# Fitting a nanobody to a cyclophilin-like surface of rings and loops

How do you cover exposed aromatic rings while also satisfying the polar loop backbone beside them? That was the chemical problem at this site on a cyclophilin TM1367-like domain-containing protein from Chloroflexota. Every structure here was predicted, and every binding verdict was computed from those structures rather than measured.

Target sequence: MNQHKIKIKIGKIEIQGNMNGCETSIKLLDLLPIIAKVNTWGHEIYFPVGLGKEVEPNSSDIVESGSLAYWPPGDAFCIFYGKTPASTSTEIRAASPVTLLGNVLGDETVFKDVSSGEEITLERSS

Starting nanobody (VHH): QVQLQESGGGLVQAGGSLRLSCAASGTSPGINFFGWYRQAPGKEREFVATIMSDGLIRYADSVKGRFTISRDNAKNTVYLQMNSLKPEDTAVYYCAVELLDDKGRLYWGQGTQVTVSS

Co-folded model of the target and the binder:
């Protein structure tokens, strides 16, 4: 499976991500570049992307710090960098199943300084 | 200081309904989201629902379709309408807020007991 790199820019933050090449990740890559305003939900950044809320066969509500995911109810691209309101003491959780799209390359805790309303640019790097 | 005051708990038969309310004050510079959590004896406090300032709502799978979160911006109040209650919903229910400038930190109410009898 070929992996595709993306670049994530918010303010002074610039970090790469790796996309896993699943059907949803390829559809998202075809929409890049995306410029949007982010929202936070605990240690999750999300923003709508326009994929149309397609049903996905592979989904999970348990994720890892650094996960990139698609959340169908919000039609949203998500970046997890720690615990969310839905998390347990031992698991980082989305509110409901997400499609895993890839992972941040590097230190995802840089996102701790991001506030709701900031502008994100998501673009291909390869 | 953030203050949260919950009300509306009580004892109800299975299949019944309750409406919880939570009034918030001291929430400058603004609320990112209101949330409801619950804690049953011997279990971790768990997420039930959140409502974002832009209106986006999230539910735990166990309550989806039965519970409805809403807010009244004029009263700075969040509600949880709980229908089709089950004994498994028995817990102390906590109101929570996350402020816009204090991401990842939740401020908590005192809790209100909900008991669902079979």
């Amino acid at each position: 499976m070929n992996q595709h790199k993306i670049k994530i820019k918010i303010g002074k933050i610039e970090i790469q991500g790796n996309m896993n090449g699943c059907e949803t990740s390829i559809k998202l890559l075809d929409l890049l570049p995306i410029i949007a305003k982010v929202n936070t939900w605990g240690h999750e950044i999300y923003f709508p992307v326009g994929l149309g809320k397609e049903v996905e066969p592979n989904s999970s509500d348990i994720v890892e710090s650094g996960s990139l995911a698609y959340w169908p109810p919000g039609d949203a691209f998500c970046i997890f960098y720690g615990k969310t309101p839905a998390s347990t003491s031992t698991e980082i959780r989305a509110a409901s199943p997400v499609t895993l799209l890839g992972n941040v390359l590097g230190d995802e805790t840089v996102f701790k300084d991001v506030s709701s309303g900031e502008e994100i640019t998501l673009e291909r790097s390869s | 200081q953030v203050q949260l005051q919950e009300s509306g708990g009580g004892l109800v038969q299975a299949g019944g309904s309750l409406r919880l309310s939570c009034a918030a004050s001291g929430t400058s510079p603004g609320i990112n989201f209101f949330g409801w959590y619950r804690q049953a004896p011997g279990k971790e406090r768990e997420f039930v629902a959140t409502i974002m300032s832009d209106g986006l709502i999230r539910y735990a799978d166990s309550v989806k379709g039965r519970f409805t979160i809403s807010r009244d911006n004029a009263k700075n109040t969040v509600y949880l309408q709980m229908n089709s209650l089950k004994p498994e919903d028995t817990a102390v229910y906590y109101c929570a807020v996350e402020l816009l400038d204090d991401k990842g930190r939740l401020y908590w109410g005192q809790g209100t007991q909900v008991t669902v009898s079979s």

Numbering runs sequentially along each chain, without an antibody scheme. Swaps always refer to the binder, and target residues are marked as such.

In the starting model, binder F33, F47, T50, M52 and R58 gathered around target W41, on a strand. Binder L56 and R58 lay against target Y46 and W71, while binder N32, Y37 and E44 made hydrogen bonds to target T40, P85 and S89, respectively. A script chose the swaps, building each candidate on the best design so far, which I call the template.

## 1. I57P, R58H and K103P

When I57P, R58H and K103P were modeled, the complex was stabilized. In CDR2, R58 had rested against target W41, Y46, W71 and A95 and formed a salt bridge with target E44. H58 gave up Y46 and the salt bridge but kept the rest, plausibly because a compact ring suits this aromatic patch. P57 grazed target W71, as isoleucine had, and the contact at CDR3 position 103 moved from target V114 to T40.

Prolines may also have stiffened the loops, but no swap could be credited alone. All three went into the new template.

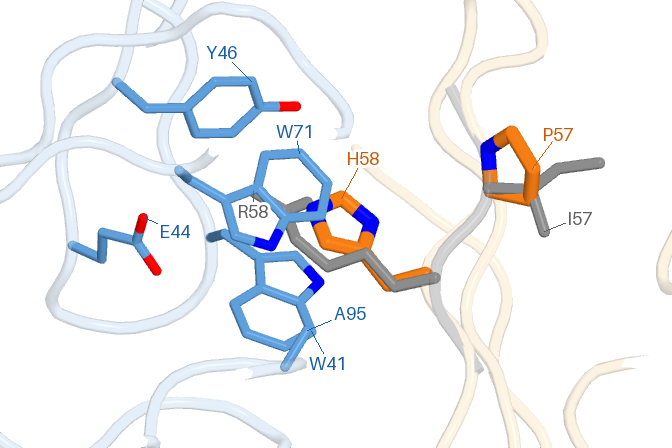
R58H and I57P near target W41, E44, Y46, W71 and A95, with old side chains gray, new ones orange and target residues blue. In every panel, a dashed line is a polar contact in that particular model; the text counts only contacts that most of the models share.

## 2. H58W

By the model's reckoning, H58W made a much weaker binder than the template. The nanobody adopted a different pose, with W58 against target K53, V55, P72 and P73 instead of W41, W71 and A95. The larger indole probably did not fit where histidine had sat, so H58 stayed.

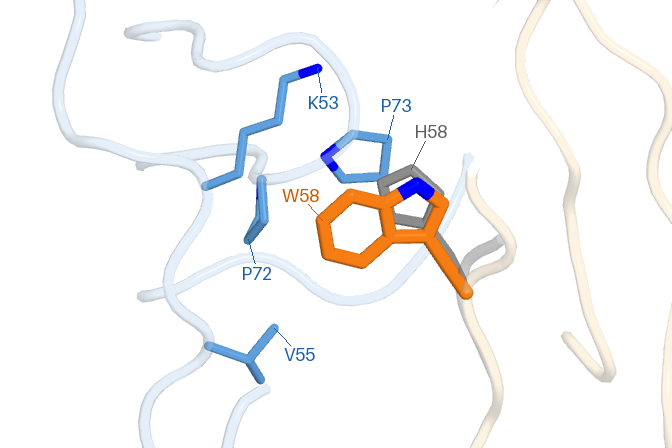
H58W with target K53, V55, P72 and P73, the old binder superimposed on the new pose.

## 3. N32D, L56I and Y59I

With N32D, L56I and Y59I, predicted binding deteriorated. N32 in CDR1 had hydrogen-bonded to target T40, including its backbone, and to target S116. D32 only brushed them, perhaps because aspartate lacks the amide's donor group. In CDR2, I56 lost target W71 and merely skimmed target Y46, while position 59 remained marginal at target A95.

Binder H58 gained target Y46 and a like-charge approach between binder D61 and target D61 disappeared, but binder E98 lost its hydrogen bond to the target G42 backbone. Blame could not be apportioned, and the template stood.

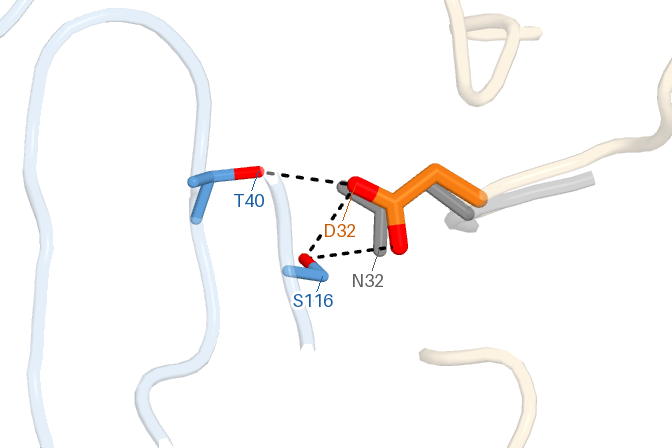
N32D beside target T40 and S116.

## 4. L56V, L100I and D101R

Under L56V, L100I and D101R, computed binding was impaired. Valine, shorter than leucine, apparently could not reach target Y46 and W71. In CDR3, L100 had grazed target S115 and S116, I100 grazed only S115, and position 101 had no steady contact either way. Binder E98 again lost its bond to target G42. The lost ring contacts were one plausible cause, and none of the swaps was kept.

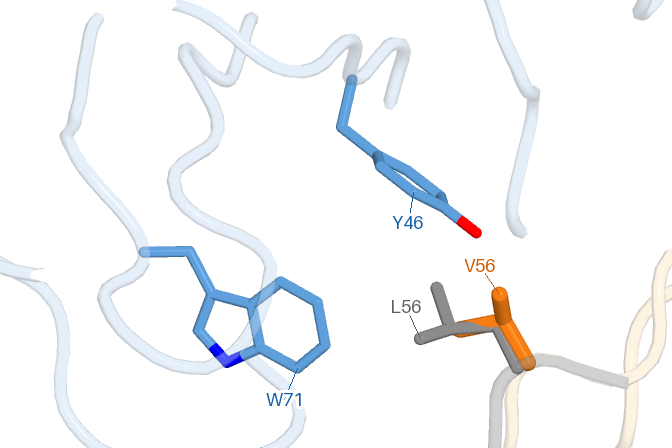
L56V with target Y46 and W71.

## 5. T50D, L56F and G104A

Given T50D, L56F and G104A, the candidate was expected to fall far short of the template. D50 in CDR2 kept threonine's hydrogen bond and packing with target W41, but burying a carboxylate there may have been costly. F56 traded target Y46 for G74 while retaining W71. In CDR3, A104 pressed against target G42 and H43, which glycine had only skirted, and the bond from binder E98 to target G42 vanished. The candidate was dropped, with no single culprit established.

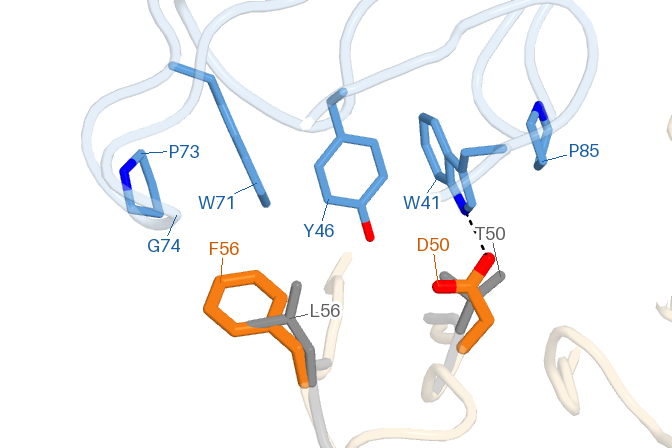
L56F and T50D among target W41, Y46, W71, P73, G74 and P85.

## 6. S53R

The binder was changed by S53R, with essentially no net effect on predicted binding. Neither side chain at this CDR2 position held a target contact, which probably explains the tolerance. Binder E98 gained a hydrogen bond to target T40 without evident benefit, and the template kept serine.

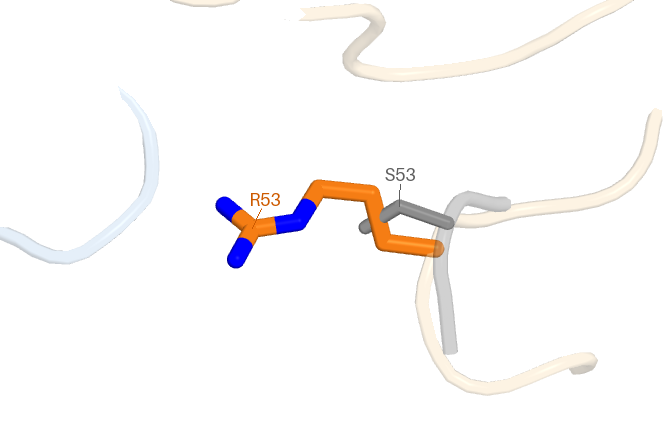
S53R, with no target residue near enough to draw.

## 7. T50A, M52Q and H58D

When T50A, M52Q and H58D were modeled, the complex was severely destabilized. No reliable pose emerged, so only the old contacts offered clues. All three CDR2 residues had touched target W41. The swaps removed a hydrogen-bonding hydroxyl, made a greasy side chain polar and replaced a ring with a negative charge, likely leaving that tryptophan poorly covered. They were discarded.

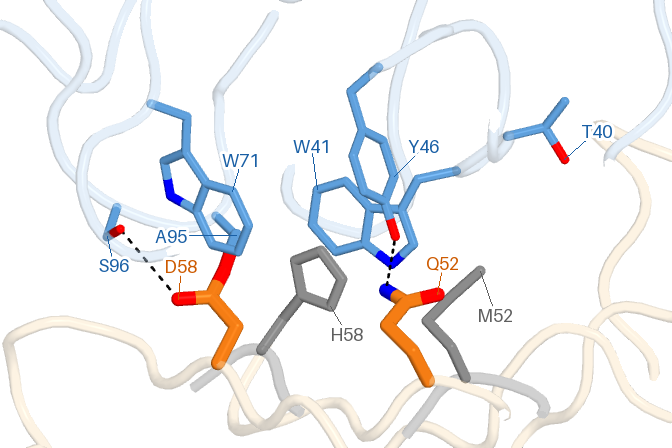
H58D and M52Q with target T40, W41, Y46, W71, A95 and S96.

## 8. G30R

By the model's reckoning, G30R bound about as well as the template. This CDR1 position had no lasting target contact before or after, so the arginine presumably sat in solvent. It was not carried forward.

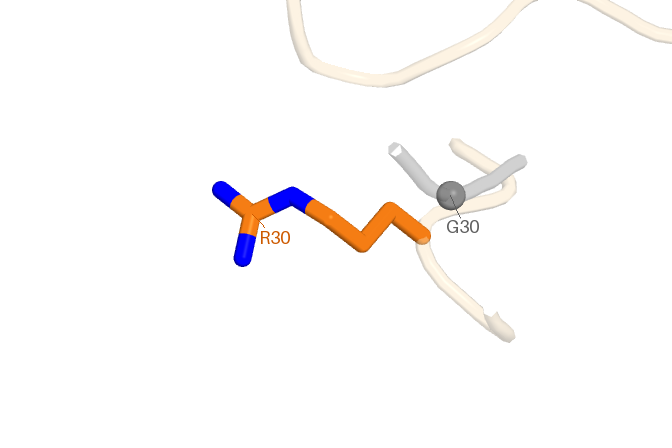
G30R, with no target residue within drawing range.

## 9. T50R, L56E and P103I

With T50R, L56E and P103I, predicted binding deteriorated sharply, and the model could not place the binder with confidence. T50 had bonded to target W41, L56 had covered target Y46 and W71, and P103 had rested on target T40. Putting long, charged side chains against those rings seemed a likely problem, though losing the proline could also have mattered. The template was unchanged.

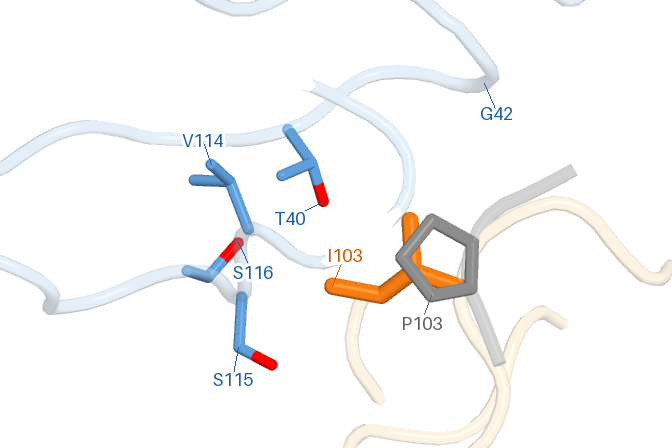
P103I near target T40, G42, V114, S115 and S116, the variant overlaid on the earlier design's pose.

## 10. S28T

Under S28T, computed binding was more or less preserved. The swap added a methyl group in CDR1, where neither residue engaged the target steadily. S28 remained.

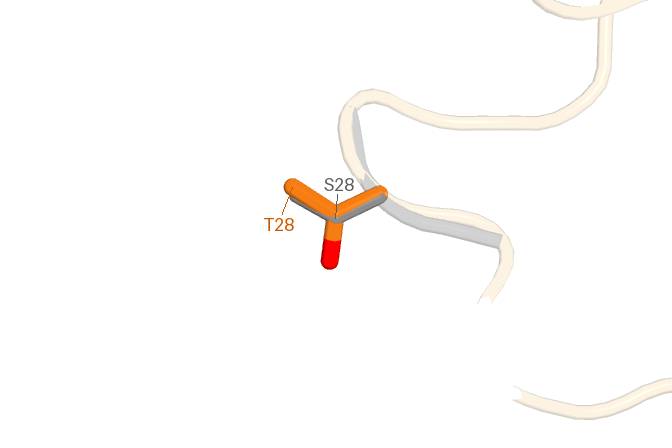
S28T, with no target residue close enough to show.

## 11. G104T

Given G104T, the candidate was expected to fall short of the template. Glycine had lightly touched target G42 and H43, whereas threonine brushed only H43, and binder E98 lost its bond to the target G42 backbone. That bond had also gone in the candidate containing G104A, suggesting that CDR3 needed glycine's small size or backbone freedom here. Glycine stayed.

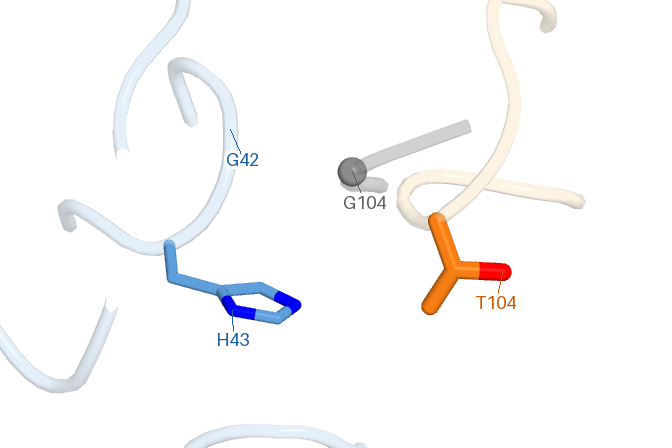
G104T next to target G42 and H43.

## 12. N32W, P57D and P103G

The binder was changed by N32W, P57D and P103G, and the predicted result was a large impairment. No trustworthy arrangement was found. Tryptophan replaced the small amide bonded to target T40 and S116, while the prolines beside target W71 and T40 gave way to more flexible residues. Crowding, looser loops or both could have been responsible, and nothing was retained.

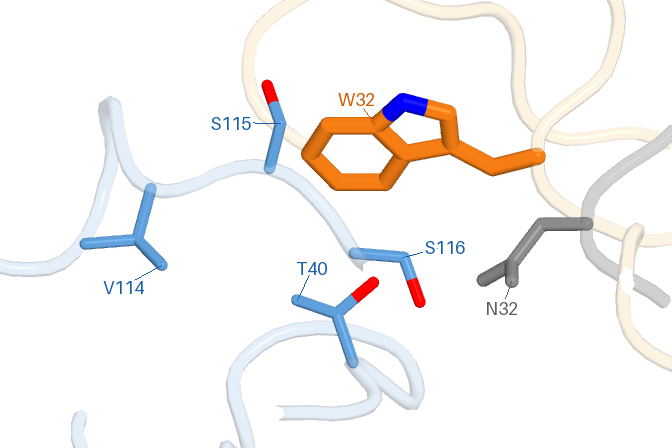
N32W with target T40, V114, S115 and S116.

## 13. N32Y, T50V and H58Y

When N32Y, T50V and H58Y were modeled, the complex was strongly destabilized, leaving the pose uncertain. Valine resembles threonine in shape but cannot hydrogen-bond to target W41. The tyrosines added bulk where N32 had met target T40 and H58 had nestled against target W41, W71 and A95. Any of these might have hurt, and the template stood.

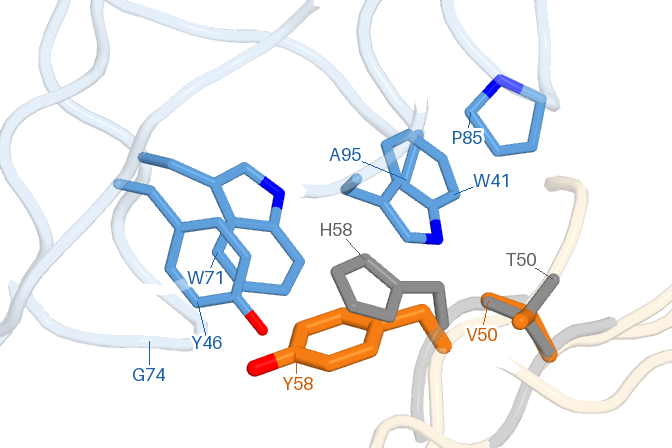
H58Y and T50V among target W41, Y46, W71, G74, P85 and A95, the variant overlaid on the earlier design's pose.

## 14. N32Q

By the model's reckoning, N32Q made a weaker binder than the template. Glutamine kept the hydrogen bonds to the target T40 backbone and to target S116, but lost the one to the T40 side chain. The amide was the same with an extra methylene behind it, so reach appeared to matter. N32 was kept.

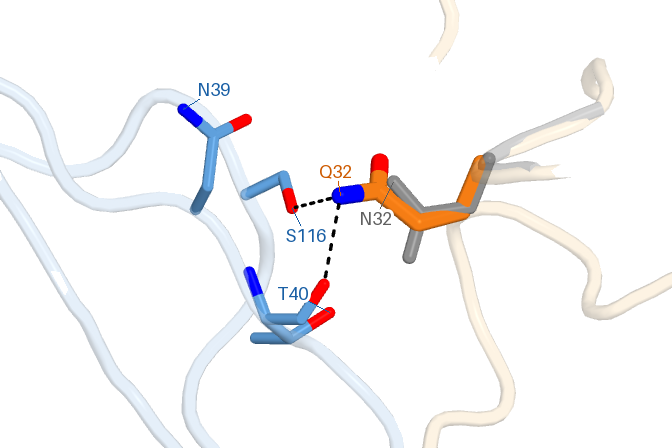
N32Q beside target N39, T40 and S116.

## 15. E98L

With E98L, predicted binding deteriorated greatly, and no dependable pose remained. This CDR3 glutamate had hydrogen-bonded to the target G42 backbone, which a leucine side chain cannot do. The lone swap suggested that E98 was an important polar anchor, and it stayed in the template.

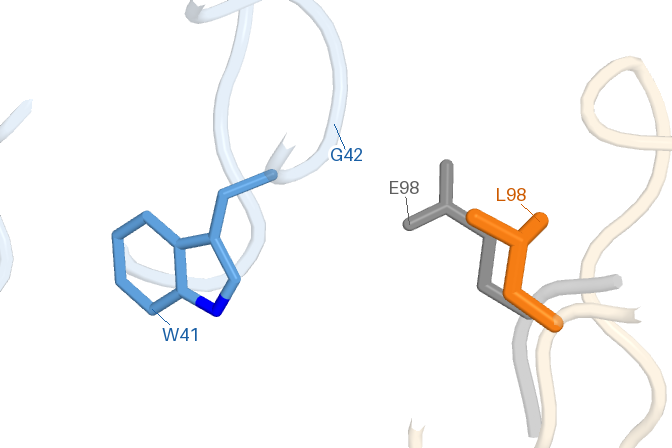
E98L near target W41 and G42, the variant superimposed on the earlier design's pose.

## 16. Y59R

Under Y59R, computed binding was improved. Arginine at this CDR2 position only grazed target A95, as tyrosine had, and binder N32 lost its bond to target S116. The contacts did not explain the gain, though longer-range electrostatics might have contributed. This candidate became the template.

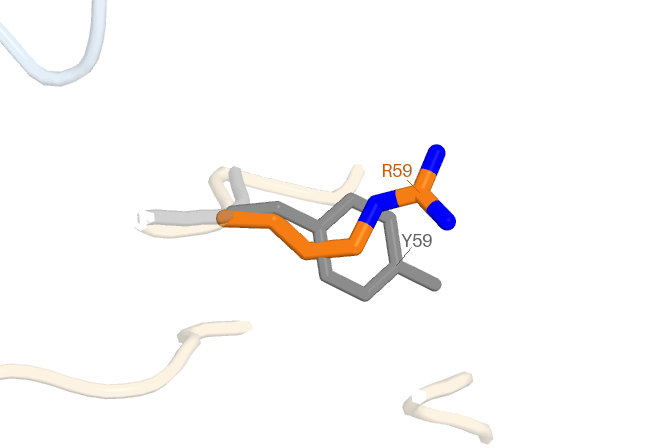
Y59R, with no target residue near enough to draw.

## 17. D101R

Given D101R, the candidate was expected to fall short of the new template. Neither residue held the target steadily. Binder N32 regained target S116, but binder P103 came away from target T40, so the charge reversal may have shifted CDR3. The same swap could therefore have contributed to the outcome of candidate 4. D101 stayed.

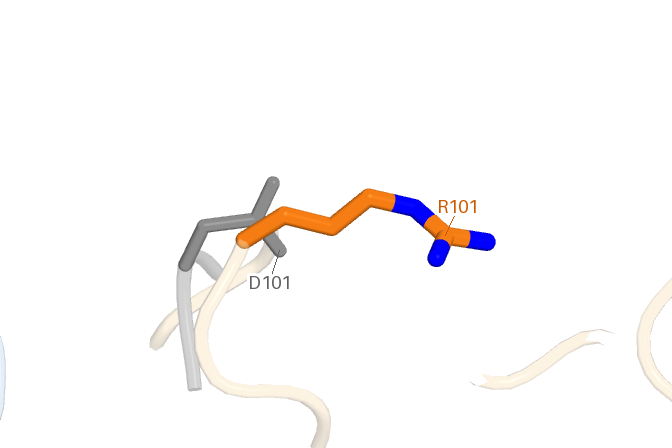
D101R, with no target residue within drawing range.

## 18. P29D

The binder was changed by P29D, and predicted binding was enhanced. This CDR1 position made no steady target contact in either form. Elsewhere, binder L56 lost target W71, and the like-charge approach between binder D61 and target D61 disappeared. Relief of that repulsion may have helped, but the link was indirect and uncertain. The swap was kept.

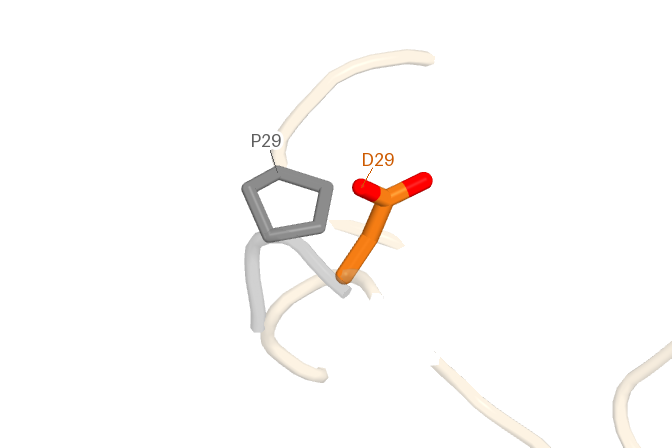
P29D, with no target residue close enough to show.

## The resulting design

Candidate 18 was the best overall, carrying P29D, I57P, R58H, Y59R and K103P. Its interface was modeled with confidence, and its predicted binding was far better than that of the starting nanobody.

Final sequence: QVQLQESGGGLVQAGGSLRLSCAASGTSDGINFFGWYRQAPGKEREFVATIMSDGLPHRADSVKGRFTISRDNAKNTVYLQMNSLKPEDTAVYYCAVELLDDPGRLYWGQGTQVTVSS

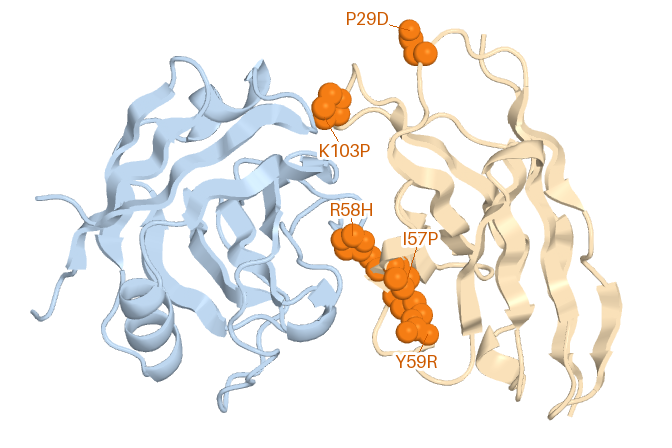
The whole final complex, with the target pale blue, the binder pale orange and side chains that differ from the start as orange spheres.

## What this target wants from a binder

The predictions favored close, uncharged cover for the target's rings. Binder F33 and F47 lay against target W41 and P85, a small hydroxyl at T50 bonded to target W41, and L56 reached target Y46. A compact ring at H58 met target W41, Y46, W71 and A95. Framework residues Y37 and E44 added hydrogen bonds to target P85 and S89, though they, F33 and F47 were never varied.

Along target T40 to H43, the models favored precise polar contacts: a short amide at binder 32 for target T40, and glutamate at 98 for the target G42 backbone. Binder P103 rested on target T40 and made a backbone hydrogen bond to target H43, with glycine preferred at 104. Binder R59 and D29 helped for unclear reasons, while positions 28, 30 and 53 tolerated the swaps tried.

Single swaps argued against tryptophan at binder 58, a longer amide at 32, leucine at 98, arginine at 101 and threonine at 104. The predictions also disfavored charges at 50, 56 and 58 and aromatic rings at 32, although that evidence came only from combined swaps.